The binder covers a largely hydrophobic patch on the DUF5085 family protein from Macrococcus canis, made of the N-terminal strands, their neighbours and a few adjoining loops, with several acidic side chains mixed in.

Target sequence: MPEIDMILLPDCAKIELELEKDTWLSDFYEINNFFIDREYYQTGPVVFTKEFLSLDADKYIVYVPLNKEIQDIPELKLQYEELLHVLPTVSTKCLDEDDFEAAYESIREFCKESDLIITNNNFYHVMLDYPGGVLFEIHAQVEAGDSFE

Starting nanobody (VHH): EVQLVESGGGLVQPGGSLRLSCAASGRTSSTIIMAWFRQAPGQEREFVAGIVPKIGYSLYADSVRGRFTNSRDNSKNTLYLQMNSLRAEDTAVYYCAALAGPYIKKGSLLDAVAYWGQGTLVTVSS

Modelled complex:
């Protein structure tokens, strides 16, 4: 059930990646190992956007919230983001990547019914721990009414 | 350590107005949201209004939207709550709060409170 929501996530590493469709989730775990090896620890959920690249790969922007500020590493397309802020959003939840398209459509329907305008077509995916796997909380950034001025 | 000091509470007639202030001091750099909560007798504390200081974005509970306006004086690190068109159900102790943490959920703002003020009483009564 879509709802008005937000993303506020401090001290993120923002990383641009091209990942294979078959391995992207395991690639995210390898990113975490990169940070642990350098004494950075994830403090909250990973957030990502995904954009079509090819039949075999997608372009990702991944935000990893960390326990402290990280220096930019241009060679790795890694930038420090002091506060990832996406607000207001319309969000919904799903349990499986196969359900992403249905989730996007439910958000679009909610926005039409609520007279909200999606301002960025690259939706944000918040990865939450869930018994048996990952719960995806999917957000579209929207233009909001008076309460958001 | 952050210290929060509220002021401006009092007795007011229905339909009246009050302005609350919250002065923040100490190490405020980790604060993501500065907020007002309220607690009526026998009730749990509930979110009223807040602001994300880094970007100046305001949040409001549905029950106060359009009647209450928050604002912040950046130079004084002071949060204000202008309360208009007050109703009897607005009677409560109002608390200033500093919210921090790795992921703040809109539905669970209370869980993100790192520091509370002492509270200021607002009574709306004929």

All structures and effects here are computed predictions, and none has been checked at the bench. Numbering runs sequentially along each chain.

At the start, the nanobody's CDR1 lies over target Leu8, Pro10 and Leu83, while CDR2 follows the stretch from target Glu82 to Pro88. In CDR3, Tyr103 sits against target Leu9, Pro45 and Val126, and Lys105 forms salt bridges with target Asp5 and Glu137. Every swap is in the nanobody, and each step is built on and compared with the reference, meaning the best design so far.

## Step 1: D111S

D111S, in CDR3, is predicted to be neutral. Neither aspartate nor serine makes lasting contact with the target, which may be why removing the charge matters little. Binder Ile32 loses touch with target Leu83 at no evident cost. The starting design remains the reference.

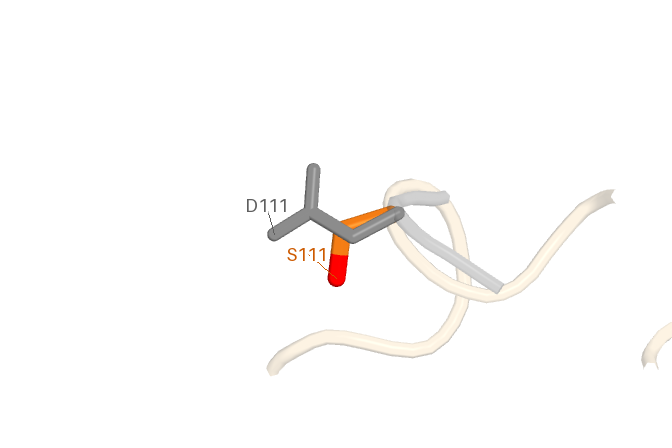
D111S, with the old side chain gray and the new one orange; target residues, blue in the close-ups, are too distant to appear here. Only one of the repeated predictions is pictured each time, with dashes for its possible hydrogen bonds; the text follows the consensus of the predictions, so the two can differ.

## Step 2: Y57L/G101T

Pairing Y57L in CDR2 with G101T in CDR3 is predicted to be strongly deleterious. In the reference, Tyr57 rests on target Leu87 and Pro88, and Gly101 grazes target Pro10. The variant cannot be placed reliably on the target. Threonine might crowd the loop or restrict its backbone, but the two swaps cannot be separated here.

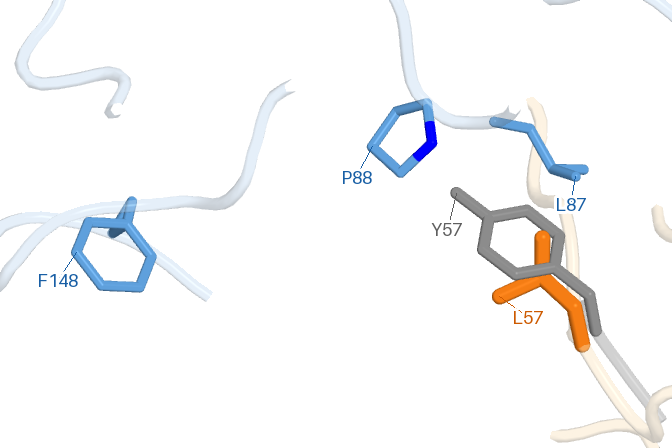
Y57L beside target Leu87, Pro88 and Phe148.

## Step 3: A100S

With A100S, predicted binding is essentially unchanged. This CDR3 position has no stable target contact before or after, so the small added hydroxyl apparently has little to gain or disturb. Alanine stays.

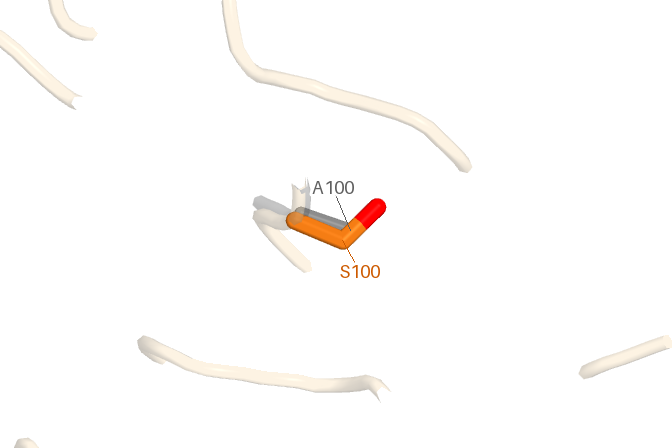
A100S, with no target residue near enough to show.

## Step 4: L109K

L109K is predicted to diminish binding sharply. Leu109, in CDR3, only brushes target Met6, yet with lysine there is no dependable model of the complex. So light a contact hardly explains the loss; perhaps the leucine helps hold the loop in shape.

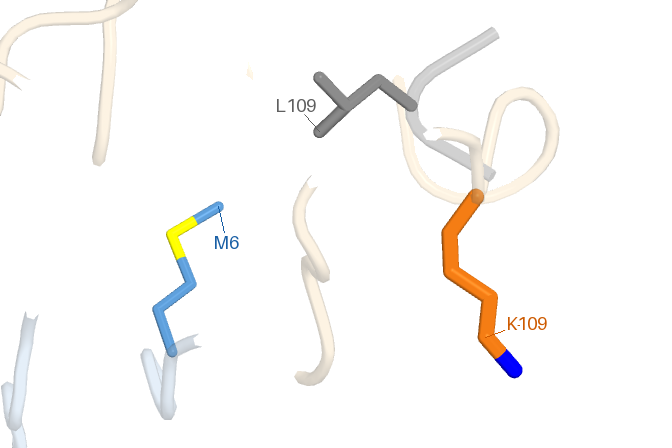
L109K near target Met6.

## Step 5: Y103W

Y103W performs on a par with the reference in silico. Tryptophan covers the same target residues, Leu9, Pro45 and Val126, but gives up tyrosine's hydrogen bond to target Glu137. Binder Ile104 gains a backbone-to-backbone hydrogen bond with target Leu8, while binder Ile32 leaves target Leu83. The gains and losses may cancel, and tyrosine is retained.

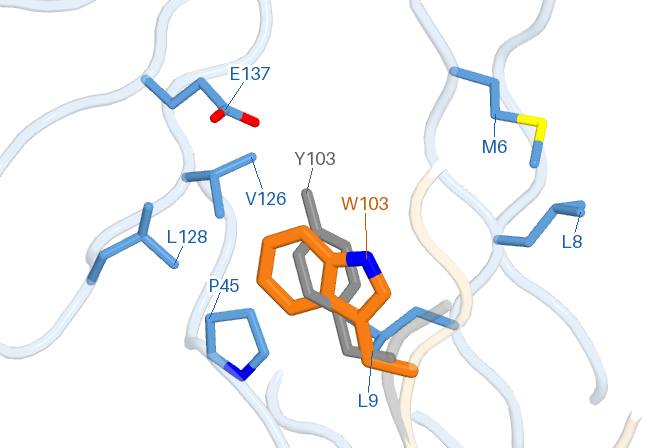
Y103W among target residues including Leu9, Pro45, Val126 and Glu137.

## Step 6: I32L/P102G

The predicted effect of I32L/P102G is positive. Both positions actually touch less: in CDR1, Leu32 keeps target Pro10 but drops Leu8 and Leu83, and in CDR3, Gly102 only skims target Leu9 and Thr43, where proline leaned on Thr43.

The gain appears next door, as binder Tyr103 adds contact with target Leu128 and a hydrogen bond to target His139. A more flexible backbone may let the ring settle in, though neither swap is tested alone. Binder Lys105 also comes near the like charge of target Lys93. Both swaps enter the reference.

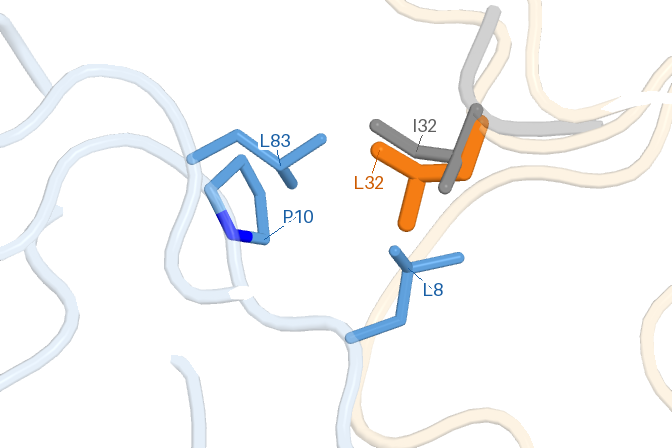
I32L with target Leu8, Pro10 and Leu83.

## Step 7: Y57K

Y57K underperforms by a wide margin in silico. Lysine still reaches target Leu87 but loses Pro88, and binder Ile55 comes off Leu87. A new contact between binder Leu59 and target Met6 does not compensate. A charged side chain is probably a poor match for this nonpolar spot.

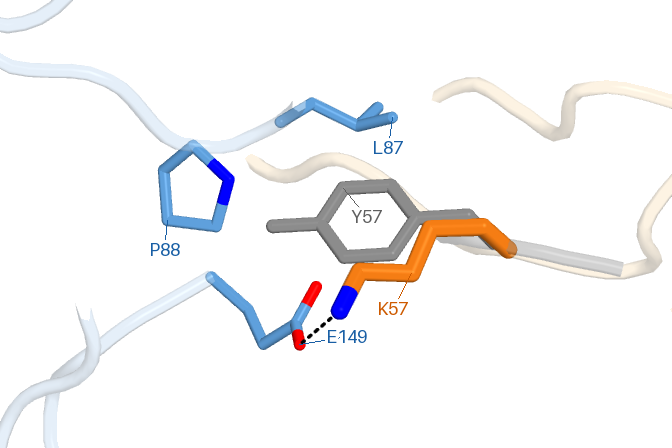
Y57K with target Leu87, Pro88 and Glu149.

## Step 8: I33L

Predicted binding is greatly reduced by I33L. In CDR1, Ile33 presses against target Leu8, whereas leucine finds no lasting partner, although binder Leu59 picks up target Met6. The two side chains are isomers, so the fit seems to depend on where the chain branches.

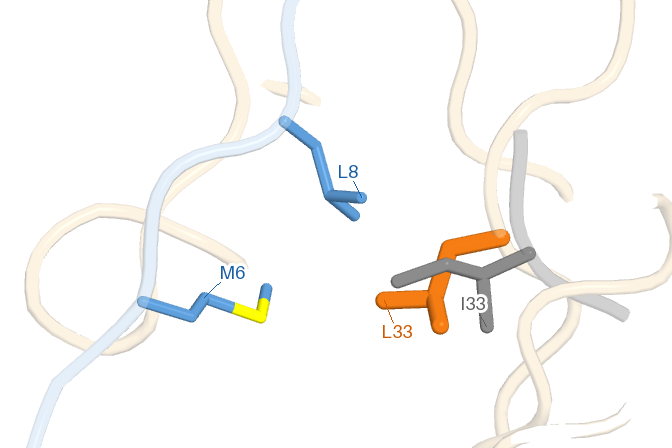
I33L next to target Met6 and Leu8.

## Step 9: I33K

I33K has a strongly negative predicted effect. No trustworthy bound arrangement emerges, so there are no new contacts to inspect. Lysine presumably lacks the shape that fits target Leu8, and it brings a charge to a hydrophobic contact as well.

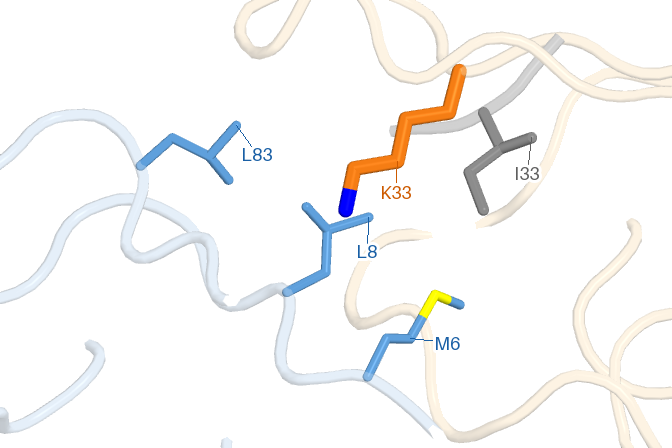
I33K overlaid on the reference pose, with target Met6, Leu8 and Leu83.

## Step 10: K106D

The charge reversal K106D is predicted to be highly deleterious. Lys106, in CDR3, lies along target Ile4, Asp5 and Met6, with a backbone hydrogen bond to Asp5. Aspartate keeps only a glancing contact with Met6, and binder Tyr103 loses its hydrogen bond to target His139. The short acid probably offers too little nonpolar surface and is repelled by Asp5.

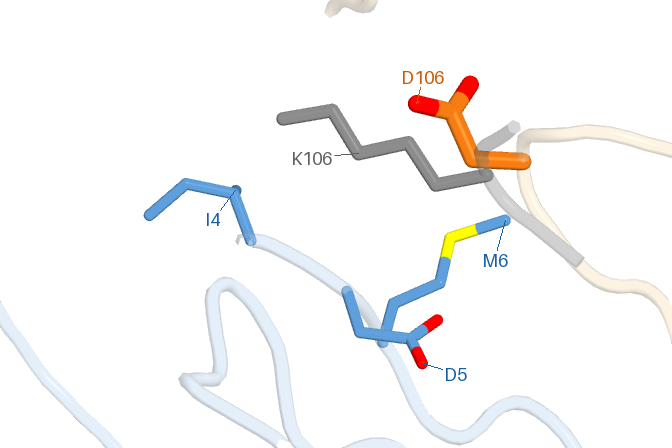
K106D alongside target Ile4, Asp5 and Met6.

## Step 11: K106L

K106L is predicted to boost binding. Leucine preserves the contacts with target Ile4, Asp5 and Met6, including the backbone hydrogen bond. Together with the aspartate result, this suggests that lysine's useful part is its hydrocarbon stem. Elsewhere, binder Lys105 is no longer close to target Lys93, which may ease repulsion, and binder Ile55 loses target Leu87. The reference now carries I32L/P102G/K106L.

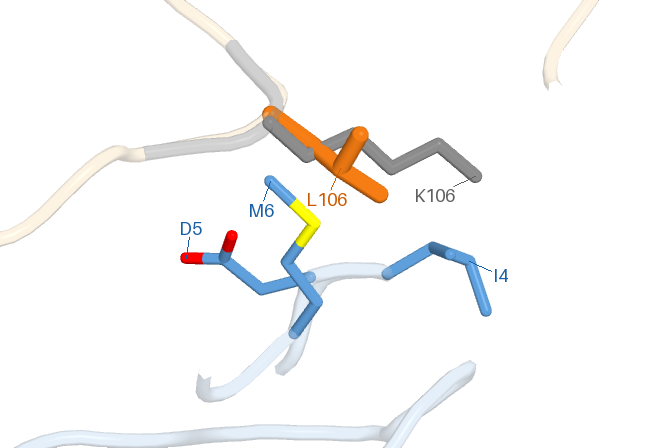
K106L alongside target Ile4, Asp5 and Met6.

## Step 12: L109R

With L109R, predicted binding falls steeply. Arginine loses leucine's faint contact with target Met6, and three other binder-to-target contacts go too: Lys54 to Leu83, Ile104 to Met6 and Leu106 to Ile4. Binder Tyr103 and Lys105 gain packing against target Ile7 and Asp5, respectively. Changes this widespread fit a role for Leu109 in supporting CDR3.

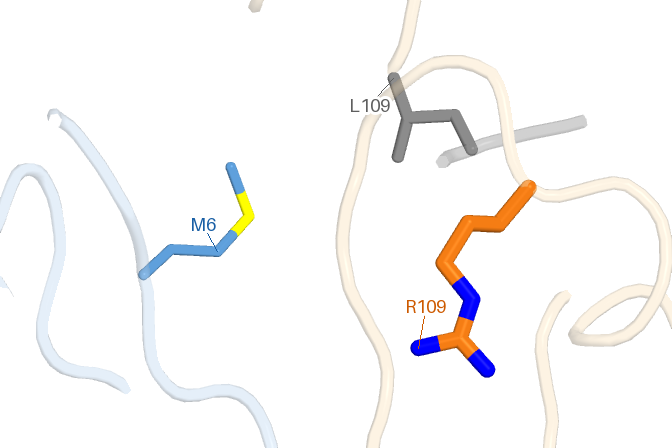
L109R near target Met6.

## Step 13: Y57L/Y103Q

Y57L/Y103Q heavily underperforms the reference in silico. Leu57 maintains the contact with target Leu87. Gln103 still hydrogen bonds to target Glu137, but loses the bond to His139 and all the ring's packing against Leu9, Pro45, Val126, Leu128 and Glu137. Binder Leu106 also leaves target Ile4, while Lys105 adds packing against target Asp5. The missing ring is the likelier cause, though this pair does not isolate it.

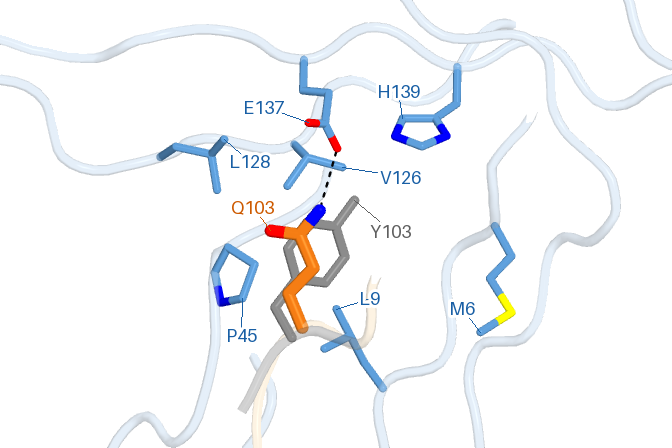
Y103Q among target residues including Leu9, Pro45, Val126, Leu128, Glu137 and His139.

## Step 14: L109H

For L109H, the predicted effect is large and negative. Histidine has no persistent target contact, and the nanobody shifts. Its Leu32 moves from target Pro10 to Glu82, and its Lys54 and Ile104 lose target Leu83 and Met6, respectively. In exchange, Tyr103 reaches target Ile7 and Ile104 forms a backbone hydrogen bond with target Leu8. Three polar replacements now point to a need for a hydrophobic residue at 109.

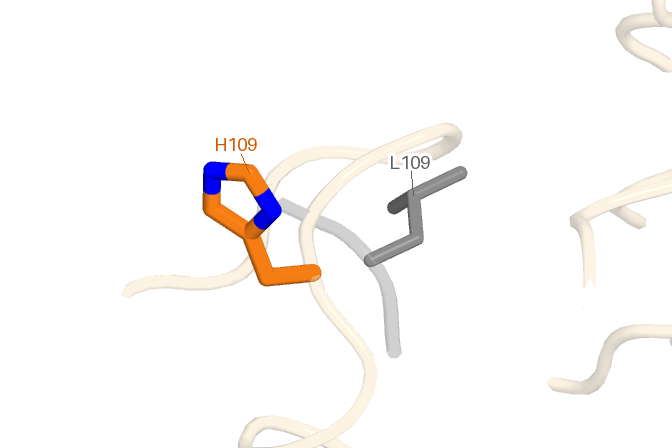
L109H with the reference binder overlaid on the new pose and no target residue close enough to draw.

## Step 15: L32F/G102D

L32F/G102D is predicted to diminish binding. Phe32 meets target Pro10 just as leucine does, and Asp102 sits more firmly against target Thr43 than glycine. These contacts do not explain the decline; lost flexibility or a partly buried charge at 102 is possible, as is a cost from the larger ring at 32.

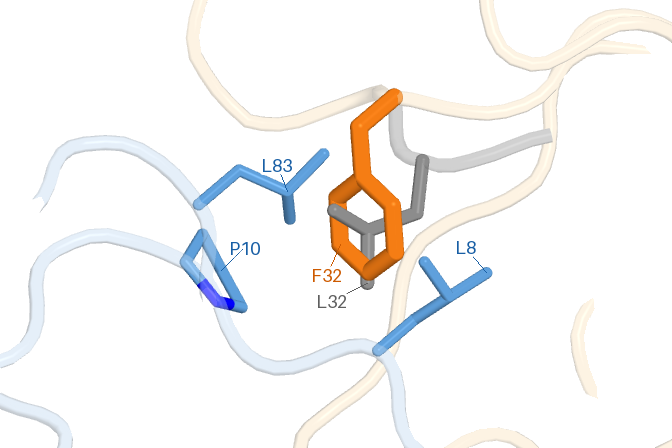
L32F with target Leu8, Pro10 and Leu83.

## Step 16: I55Y/G102L

Predicted binding is much reduced with I55Y/G102L. In CDR2, Tyr55 contacts target Leu83 in place of His85, and neighbouring Lys54 loses Leu83. Leu102 settles against target Thr43, while binder Tyr103 loses its hydrogen bond to target His139. Binder Leu32 and Leu59 gain target Leu8 and Leu87, respectively. Either bulkier side chain could be displacing a more valuable neighbour.

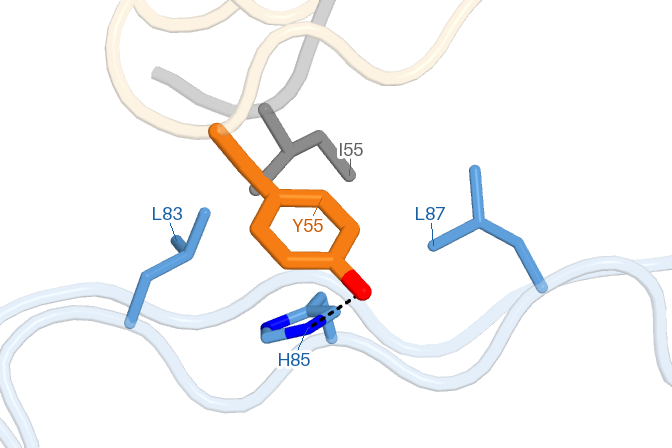
I55Y with target Leu83, His85 and Leu87.

## Step 17: Y57V

Y57V is predicted to be about neutral. Valine holds on to target Leu87 and adds target Phe148, so a small hydrophobic residue can apparently stand in for the ring. This hints that the partner swaps cause the losses in steps 2 and 13, although Y57L is never tested alone. The reference keeps Tyr57.

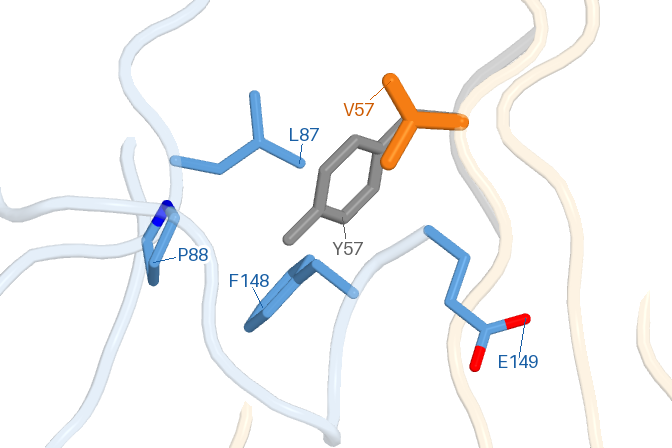
Y57V with target Leu87, Pro88, Phe148 and Glu149.

## The resulting design

The best design is I32L/P102G/K106L, which far outperforms the starting nanobody in silico and has a confidently modelled interface.

Final sequence: EVQLVESGGGLVQPGGSLRLSCAASGRTSSTLIMAWFRQAPGQEREFVAGIVPKIGYSLYADSVRGRFTNSRDNSKNTLYLQMNSLRAEDTAVYYCAALAGGYIKLGSLLDAVAYWGQGTLVTVSS

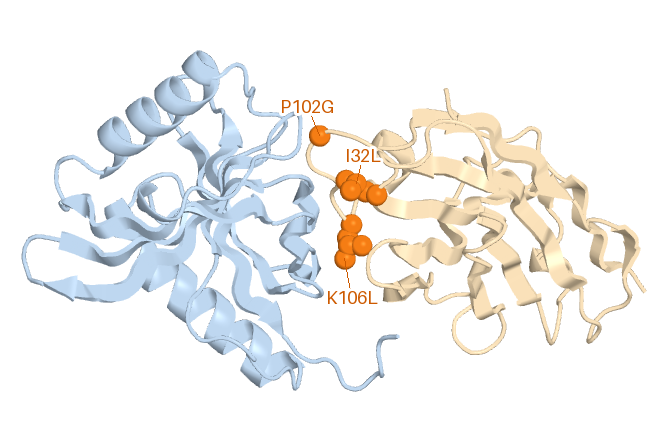
The final complex, with the target pale blue, the binder pale orange and the side chains changed from the start as orange spheres.

## What this target wants from a binder

The predictions favor an interface built around CDR3. Position 103 calls for an aromatic ring against target Leu9, Pro45, Val126 and Leu128. Tyrosine also hydrogen bonds to target Glu137 and His139, though tryptophan does about as well in the starting background. Binder Lys105 pairs with target Asp5 and Glu137, and Ile104 covers target Met6; neither is varied. At 106, leucine is favored over lysine along target Ile4 to Met6. Gly102 is favored together with Leu32, and both pairs that put a larger residue back at 102 fare worse.

Outside CDR3, the models prefer isoleucine at 33, which shares target Leu8 with binder Val52. Binder Lys54 pairs with target Glu82, Ile55 rests on target His85, and either tyrosine or valine at 57 serves against target Leu87.

The predictions argue against an acid at 106, lysine at 33 or 57, and even the conservative leucine at 33. They also disfavor lysine, arginine and histidine in place of binder Leu109, which appears to matter even though it scarcely reaches the target.